# Redesigning a minibinder against a DUF3791 protein, one side chain at a time

The surface covered by this binder was mostly helical, with a central strip of nonpolar side chains bordered by acidic residues and an exposed arginine. It belonged to a DUF3791 domain-containing protein from Prevotellaceae, and the sequence used may represent a single domain.

Target: MDKIRYINMCITQFGKAFGMPSDMSFNYLKEHKALDFIDECYAAEHLLSLDDAIHDMLIISRRNGGTI

Starting minibinder, 93 residues: MSLLELMEEFVENLQQFKKGEKGGSKKALENVLKMLEKAIKAVKNGDIDPDKIDVYIELHFYITKRILKKNAFKDEDGEELFEELDEILDELD

A model of the two together, with the target as the first chain:
Amino acid sequence: MDKIRYINMCITQFGKAFGMPSDMSFNYLKEHKALDFIDECYAAEHLLSLDDAIHDMLIISRRNGGTI
Amino acid sequence: MSLLELMEEFVENLQQFKKGEKGGSKKALENVLKMLEKAIKAVKNGDIDPDKIDVYIELHFYITKRILKKNAFKDEDGEELFEELDEILDELD
């Protein structure tokens, strides 16, 4: 799976997990540095489960001002 | 010892361990090393908010632990890496 497809999948599945449309999920994750984190860590992160990636994005978002 | 220094030391140990691995396990280690080396560079370049450096590094150690666990390294050297990582994460608590 290439990086762009992986990141799009993370965005979509994060939105599904927290009840938001993909555009809101993208804006939330972008604003709170979670997309930068997943992009930087792609080499290892894509080897983990999607649940692991969603959890990591949630943690990094919360540390950068995220409310969910 | 700083978390960055711990990461640099772990990367060096992981590089030595990788030399003895083959196949899918070696590729997983290469992917982990690529991530960790990029993280070290990002911290050293000042790309990471100083207030967030510790959590940034901590998350990289948790990602690494999960990948090593998933690949089920069974030999004695692999278990030593896993124990080293557990000790590092315990000290972060």

The target's nonpolar strip included Phe37, Cys41, Ala43, Ala44, Leu47, Leu48, Ile59 and Ile60, with Glu40, Asp52, Asp56 and Arg63 around it. The binder met this surface with its second and third helices and the loop between them.

Every structure and outcome here came from a computer prediction, not from a lab measurement. In each round, a script made one substitution in the binder, and the variant was compared with the template, the best design up to that point.

## Round 1: p.Met35Lys

The p.Met35Lys substitution was predicted to weaken binding. Met35, on the binder's second helix, had rested against the target's Cys41 and Ala44, whereas the lysine variant could not be placed reliably. A charged amine was probably a poor match for that nonpolar spot.

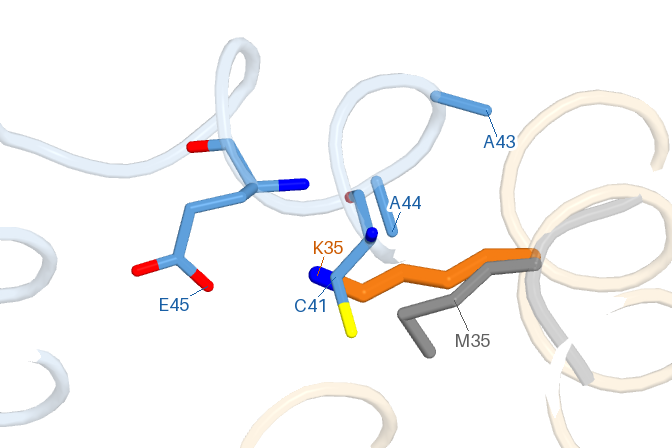
The p.Met35Lys variant overlaid on the template's pose near target Cys41 and Ala44, with the old side chain gray, the new one orange and target residues blue. In every panel, a dashed line is a polar contact in that particular model; the text counts only contacts that most of the models share.

## Round 2: p.Ala39Asn

With p.Ala39Asn, the design scored below the template. Ala39, also on the second helix, had no consistent contact with the target, and the variant's position was uncertain, so contacts offered no explanation. Asparagine is less favorable in helices than alanine, which may have mattered.

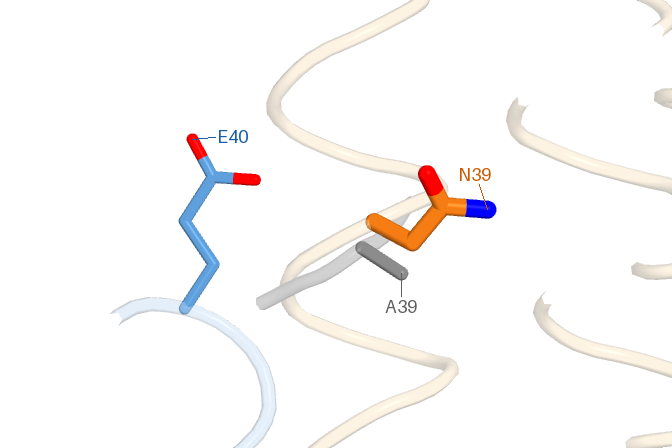
The p.Ala39Asn substitution with target Glu40.

## Round 3: p.Asn31Tyr

Next, p.Asn31Tyr gave a predicted loss. Asn31 had lain on the second helix against the target's Ala43 and Leu47, but no dependable arrangement emerged with tyrosine. The ring may have been too large for the space between the two proteins.

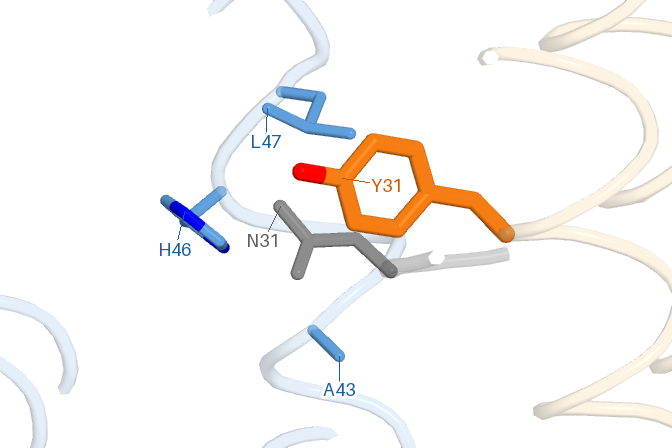
The p.Asn31Tyr substitution with target Ala43, His46 and Leu47.

## Round 4: p.Val32Tyr

The p.Val32Tyr variant was inferior by the score. The binder's neighboring Val32 had only grazed the target's Ala44, and tyrosine left the docking unresolved. Crowding was a plausible cause, since a marginal contact need not mean there is spare room.

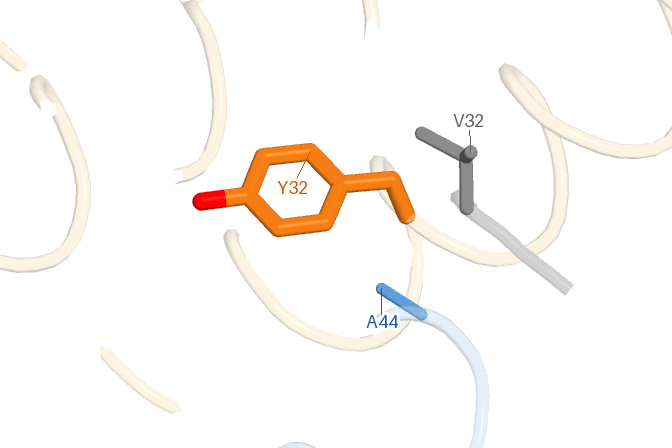
The p.Val32Tyr substitution with target Ala44.

## Round 5: p.Asn31Phe

The design carrying p.Asn31Phe was predicted to bind worse. Asparagine's contacts with the target's Ala43 and Leu47 again gave way to an uncertain complex. Phenylalanine lacks tyrosine's hydroxyl, so the shared result pointed to the bulk of the ring.

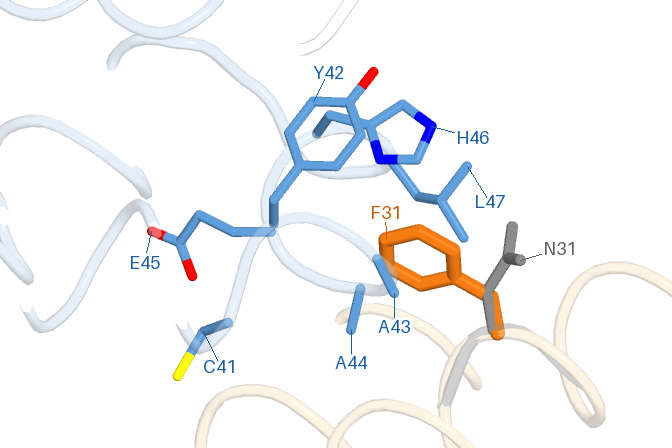
The p.Asn31Phe variant overlaid on the template's pose, with target Cys41 through Leu47.

## Round 6: p.Arg66Ile

A predicted loss followed p.Arg66Ile. From the binder's third helix, Arg66 had leaned on the target's Leu48 and formed salt bridges with Asp52 and Asp56. The isoleucine variant had no trustworthy placement, probably because a short, uncharged side chain could pair with neither aspartate.

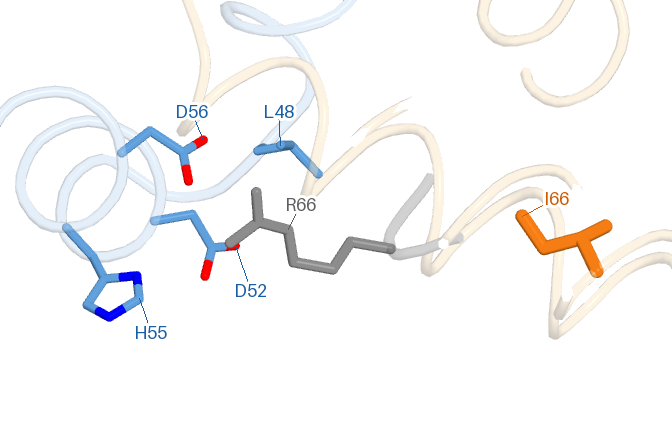
The p.Arg66Ile variant overlaid on the template's pose, with target Leu48, Asp52, His55 and Asp56.

## Round 7: p.Lys38Asn

The p.Lys38Asn variant scored below the template, which was still the starting design. Lys38, on the second helix, had touched the target's Glu40 while sitting near the like-charged Lys3. Asparagine left the binding mode in doubt, suggesting that a positive charge beside Glu40 was worth more than relief from that repulsion.

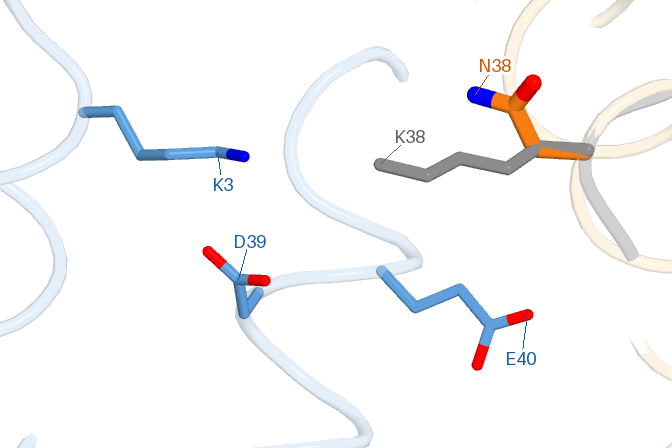
The p.Lys38Asn variant overlaid on the template's pose, with target Lys3, Asp39 and Glu40.

## Round 8: p.Asn31Thr

The p.Asn31Thr substitution brought a large predicted gain and became part of the template. Where asparagine had touched the target's Ala43 and Leu47, threonine nestled against Ala43 and Ala44. Its compact, partly nonpolar side chain plausibly suited the two alanines better than an amide or a ring.

Contacts also changed farther away. The binder's Asp51 made a backbone hydrogen bond to target Arg63, binder Asp54 formed a salt bridge with that arginine, and binder Leu59 reached target Asp56. The binder gave up contacts from Lys34 to Ala43 and from Met35 to Ala44, and its Lys38 no longer lay close to target Lys3. One small residue appeared to have reseated the interface.

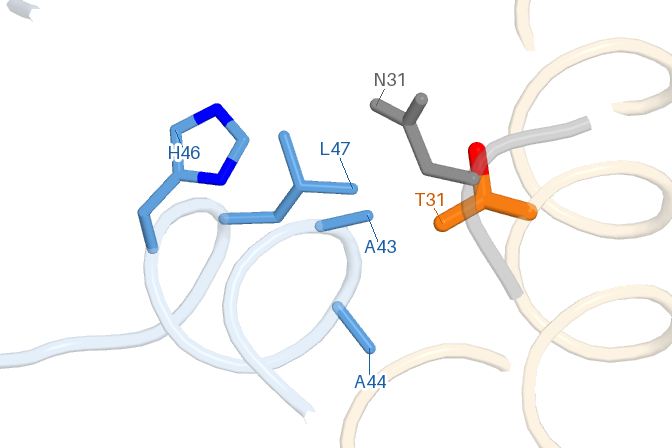
The p.Asn31Thr substitution with target Ala43, Ala44, His46 and Leu47.

## Round 9: p.Leu59Phe

Against the new template, p.Leu59Phe was predicted to weaken binding greatly. Leu59, on the third helix, had fitted among the target's Phe37, Asp56, Ile59 and Ile60, and phenylalanine traded Asp56 for Arg63. Binder Glu58 gained a salt bridge to that arginine, but the binder's loop lost its hold: Asp51 let go of Arg63, and Lys52 of both Arg63 and Asn64. The ring's different shape probably displaced the loop.

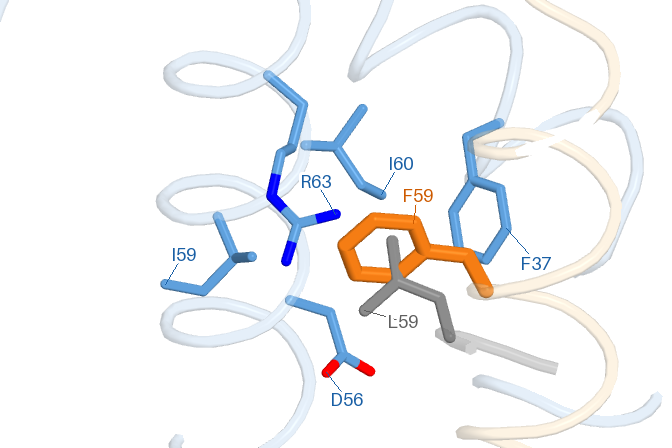
The p.Leu59Phe substitution with target Phe37, Asp56, Ile59, Ile60 and Arg63.

## Round 10: p.Lys52Glu

The p.Lys52Glu variant scored far below the template. Lys52, in the binder's loop, had lain along the target's Arg63 and Asn64, but glutamate formed a salt bridge with target Lys33 instead. Binder Asp51 and Asp54 both lost their bonds to Arg63, although Glu58 gained one. The reversed charge seemed to have drawn the loop toward a different partner at the expense of its existing contacts.

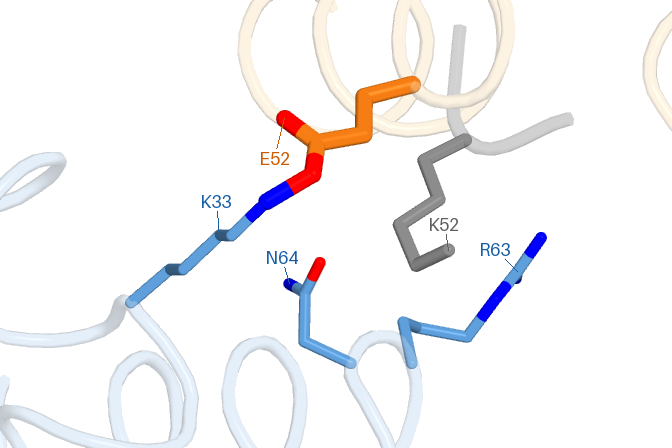
The p.Lys52Glu substitution with target Lys33, Arg63 and Asn64.

## Round 11: p.Lys52Met

At the same position, p.Lys52Met was inferior by the score, though less severely. Methionine touched the target's Arg63 and Asn64 just as lysine had, and nothing else shifted detectably. The contacts did not explain the drop, but a long, flexible chain alone apparently could not replace lysine.

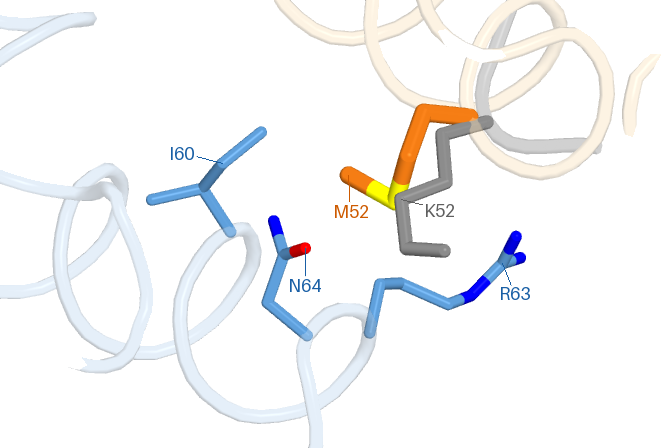
The p.Lys52Met substitution with target Ile60, Arg63 and Asn64.

## Round 12: p.Leu59Met

The p.Leu59Met substitution produced a large predicted loss. Methionine kept leucine's target partners, Phe37, Asp56, Ile59 and Ile60. As with phenylalanine, however, the binder's Asp51 and Lys52 lost their contacts while Glu58 paired with target Arg63. Two different hydrophobic replacements had now disturbed the loop, suggesting that leucine's particular shape helped position it.

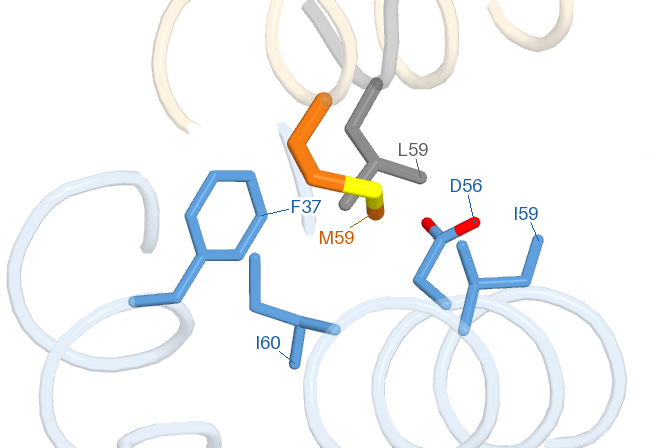
The p.Leu59Met substitution with target Phe37, Asp56, Ile59 and Ile60.

## Round 13: p.Asp54Leu

With p.Asp54Leu, the design was predicted to bind much worse. Asp54, early in the third helix, had formed a salt bridge with the target's Arg63, whereas leucine found no lasting partner. The binder's Asp51 and Lys52 also lost touch with Arg63, so the charge pair may have held the arginine in place for them.

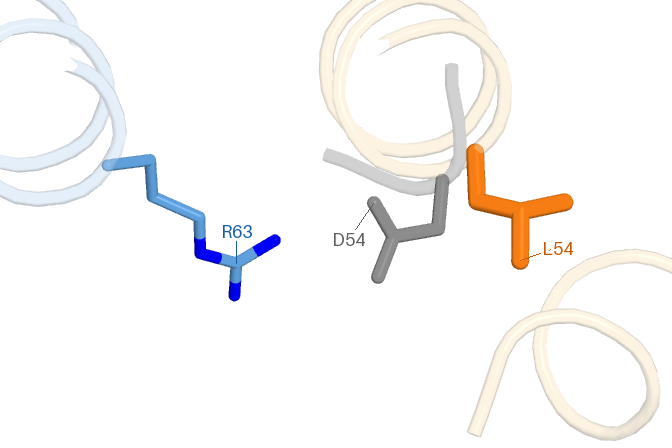
The p.Asp54Leu substitution with target Arg63.

## Round 14: p.Lys38Glu

The p.Lys38Glu variant was far inferior by the score. In this template Lys38 only brushed the target's Glu40, yet glutamate left the complex without a credible arrangement. Charge acts beyond direct contact, and both this result and the earlier asparagine were consistent with a preference for a positive residue near Glu40.

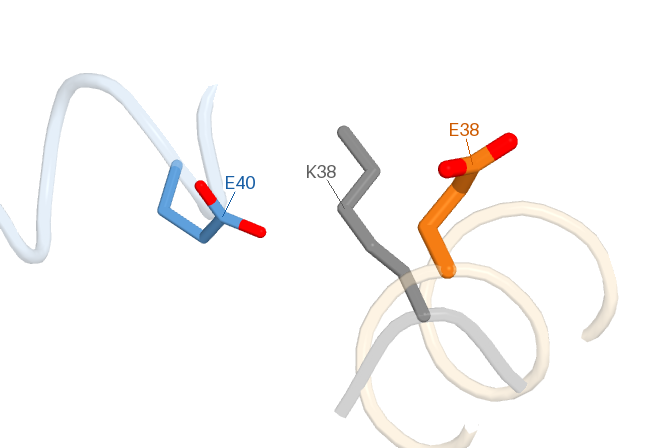
The p.Lys38Glu substitution with target Glu40.

## Round 15: p.Lys52Arg

The p.Lys52Arg substitution was predicted to weaken binding sharply. Lysine had rested on the target's Arg63 and Asn64, but the arginine variant could not be docked with any certainty. Preserving the charge was not enough, perhaps because the broader guanidinium group fitted poorly beside another arginine.

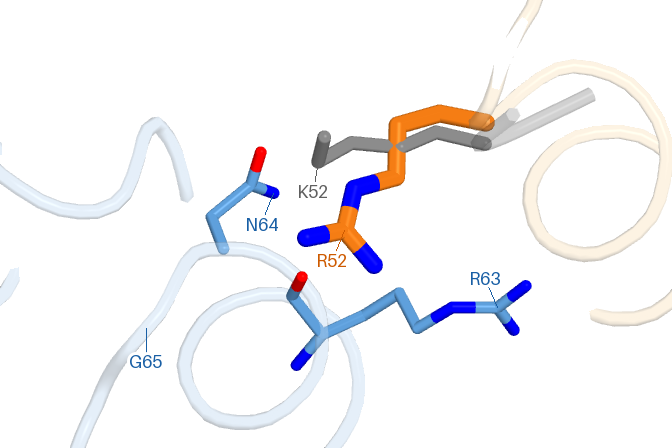
The p.Lys52Arg variant overlaid on the template's pose, with target Arg63, Asn64 and Gly65.

## Round 16: p.Val55Trp

A large predicted loss came with p.Val55Trp. Val55, on the third helix, had sat against the target's Arg63, while tryptophan met target Lys33 and the whole binder shifted. Binder Tyr62 gained contacts with target Phe37 and Asp56, but binder Thr31 left Ala44, and Asp51 and Lys52 left Arg63. The indole was probably too big for valine's niche.

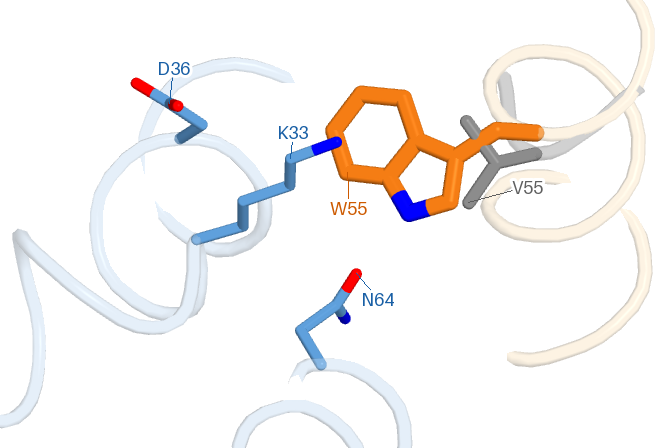
The p.Val55Trp substitution, with the template overlaid on the new pose, beside target Lys33, Asp36 and Asn64.

## Round 17: p.Val55Thr

The p.Val55Thr variant scored well below the template. Threonine is close to valine in size, yet it hardly reached the target's Arg63. The binder also lost the Asp54 salt bridge and the contact between its Ile63 and target Cys41. Together with tryptophan, this suggested that the position needed to be both small and nonpolar.

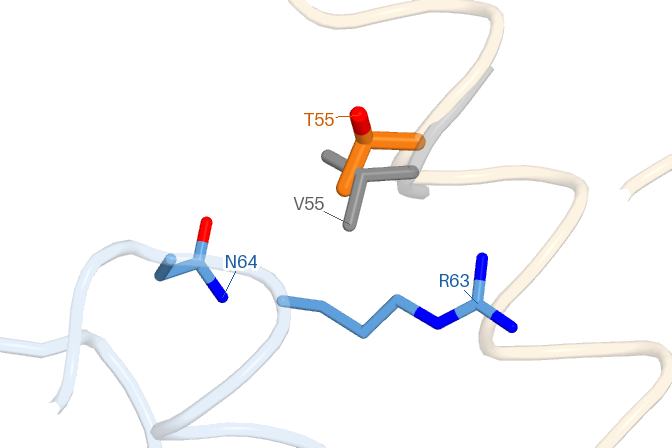
The p.Val55Thr substitution, with the template overlaid on the new pose, beside target Arg63 and Asn64.

## Round 18: p.Asn71Phe

The p.Asn71Phe substitution was predicted to strengthen binding and was carried forward alongside Thr31. Asn71, toward the end of the third helix, had made no persistent target contact, whereas phenylalanine lay against the target's Leu47. Binder Ile67 also picked up a contact with that leucine, while binder Tyr56 lost one with target Phe37. The ring probably extended the hydrophobic interface at an edge where it had room.

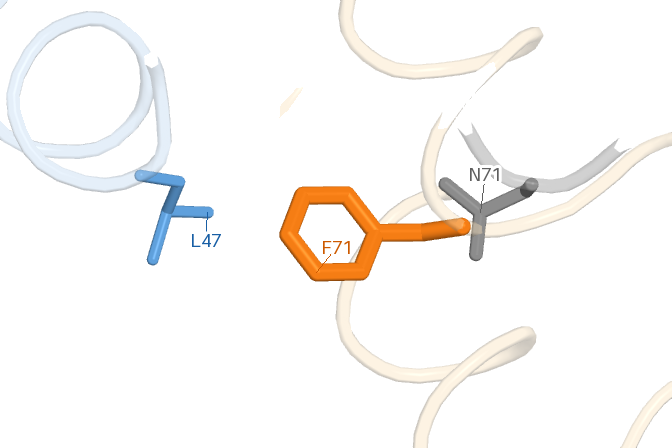
The p.Asn71Phe substitution with target Leu47.

## Round 19: p.Met35Phe

With p.Met35Phe, the design scored far below the updated template. Methionine had touched the target's Cys41, and phenylalanine added Ala44. However, the binder's Asp51 and Asp54 lost their bonds to target Arg63, and binder His60 parted from target Phe37. The rigid ring may have levered the binder out of position. Considered with the earlier lysine, this suggested a need for both flexibility and nonpolar character.

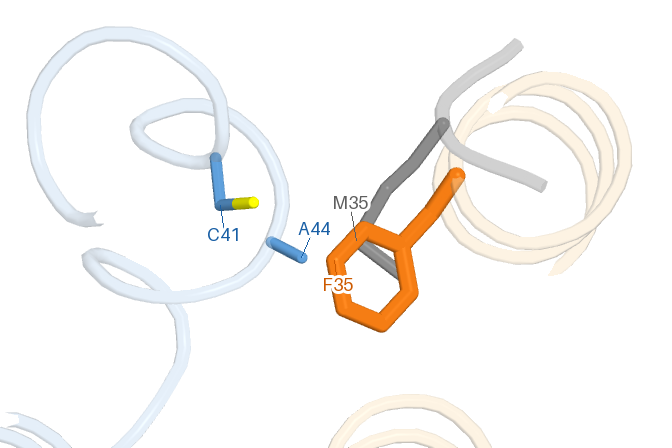
The p.Met35Phe substitution with target Cys41 and Ala44.

## The resulting design

The best design combined p.Asn31Thr and p.Asn71Phe. It scored far above the starting design, and its interface was predicted with confidence.

Final sequence: MSLLELMEEFVENLQQFKKGEKGGSKKALETVLKMLEKAIKAVKNGDIDPDKIDVYIELHFYITKRILKKFAFKDEDGEELFEELDEILDELD

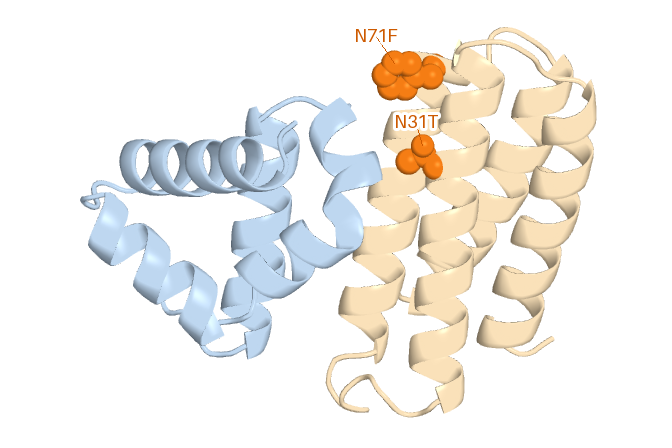
The final complex, with the target pale blue, the binder pale orange and the side chains that differ from the start shown as orange spheres.

## What this target wanted from a binder

Along the nonpolar strip, the predictions favored closely fitted side chains: a small threonine at binder position 31 against Ala43 and Ala44, a flexible methionine at 35 against Cys41, and leucine at 59 against Phe37, Ile59 and Ile60. A ring was favored at the edge, where binder Phe71 covered Leu47. The binder's Tyr56, His60, Ile63, Ile67 and Lys70 completed the interface, but were never varied.

Around the strip, the predictions favored arginine at binder position 66 for the target's Asp52 and Asp56, and lysine at 38 near Glu40. The target's Arg63 was best served by a cluster of binder residues: Asp51 for a backbone hydrogen bond, Lys52 alongside, Asp54 for a salt bridge and a small, nonpolar Val55.

The predictions disfavored aromatic rings at binder positions 31, 32, 35, 55 and 59, lysine at 35, asparagine at 39, and removal of the charges at 38, 52, 54 and 66. Even conservative swaps at 52, 55 and 59 were costly. Above all, they favored keeping the cluster around target Arg63 intact, since every variant that gained contacts while breaking it up was predicted to bind much worse.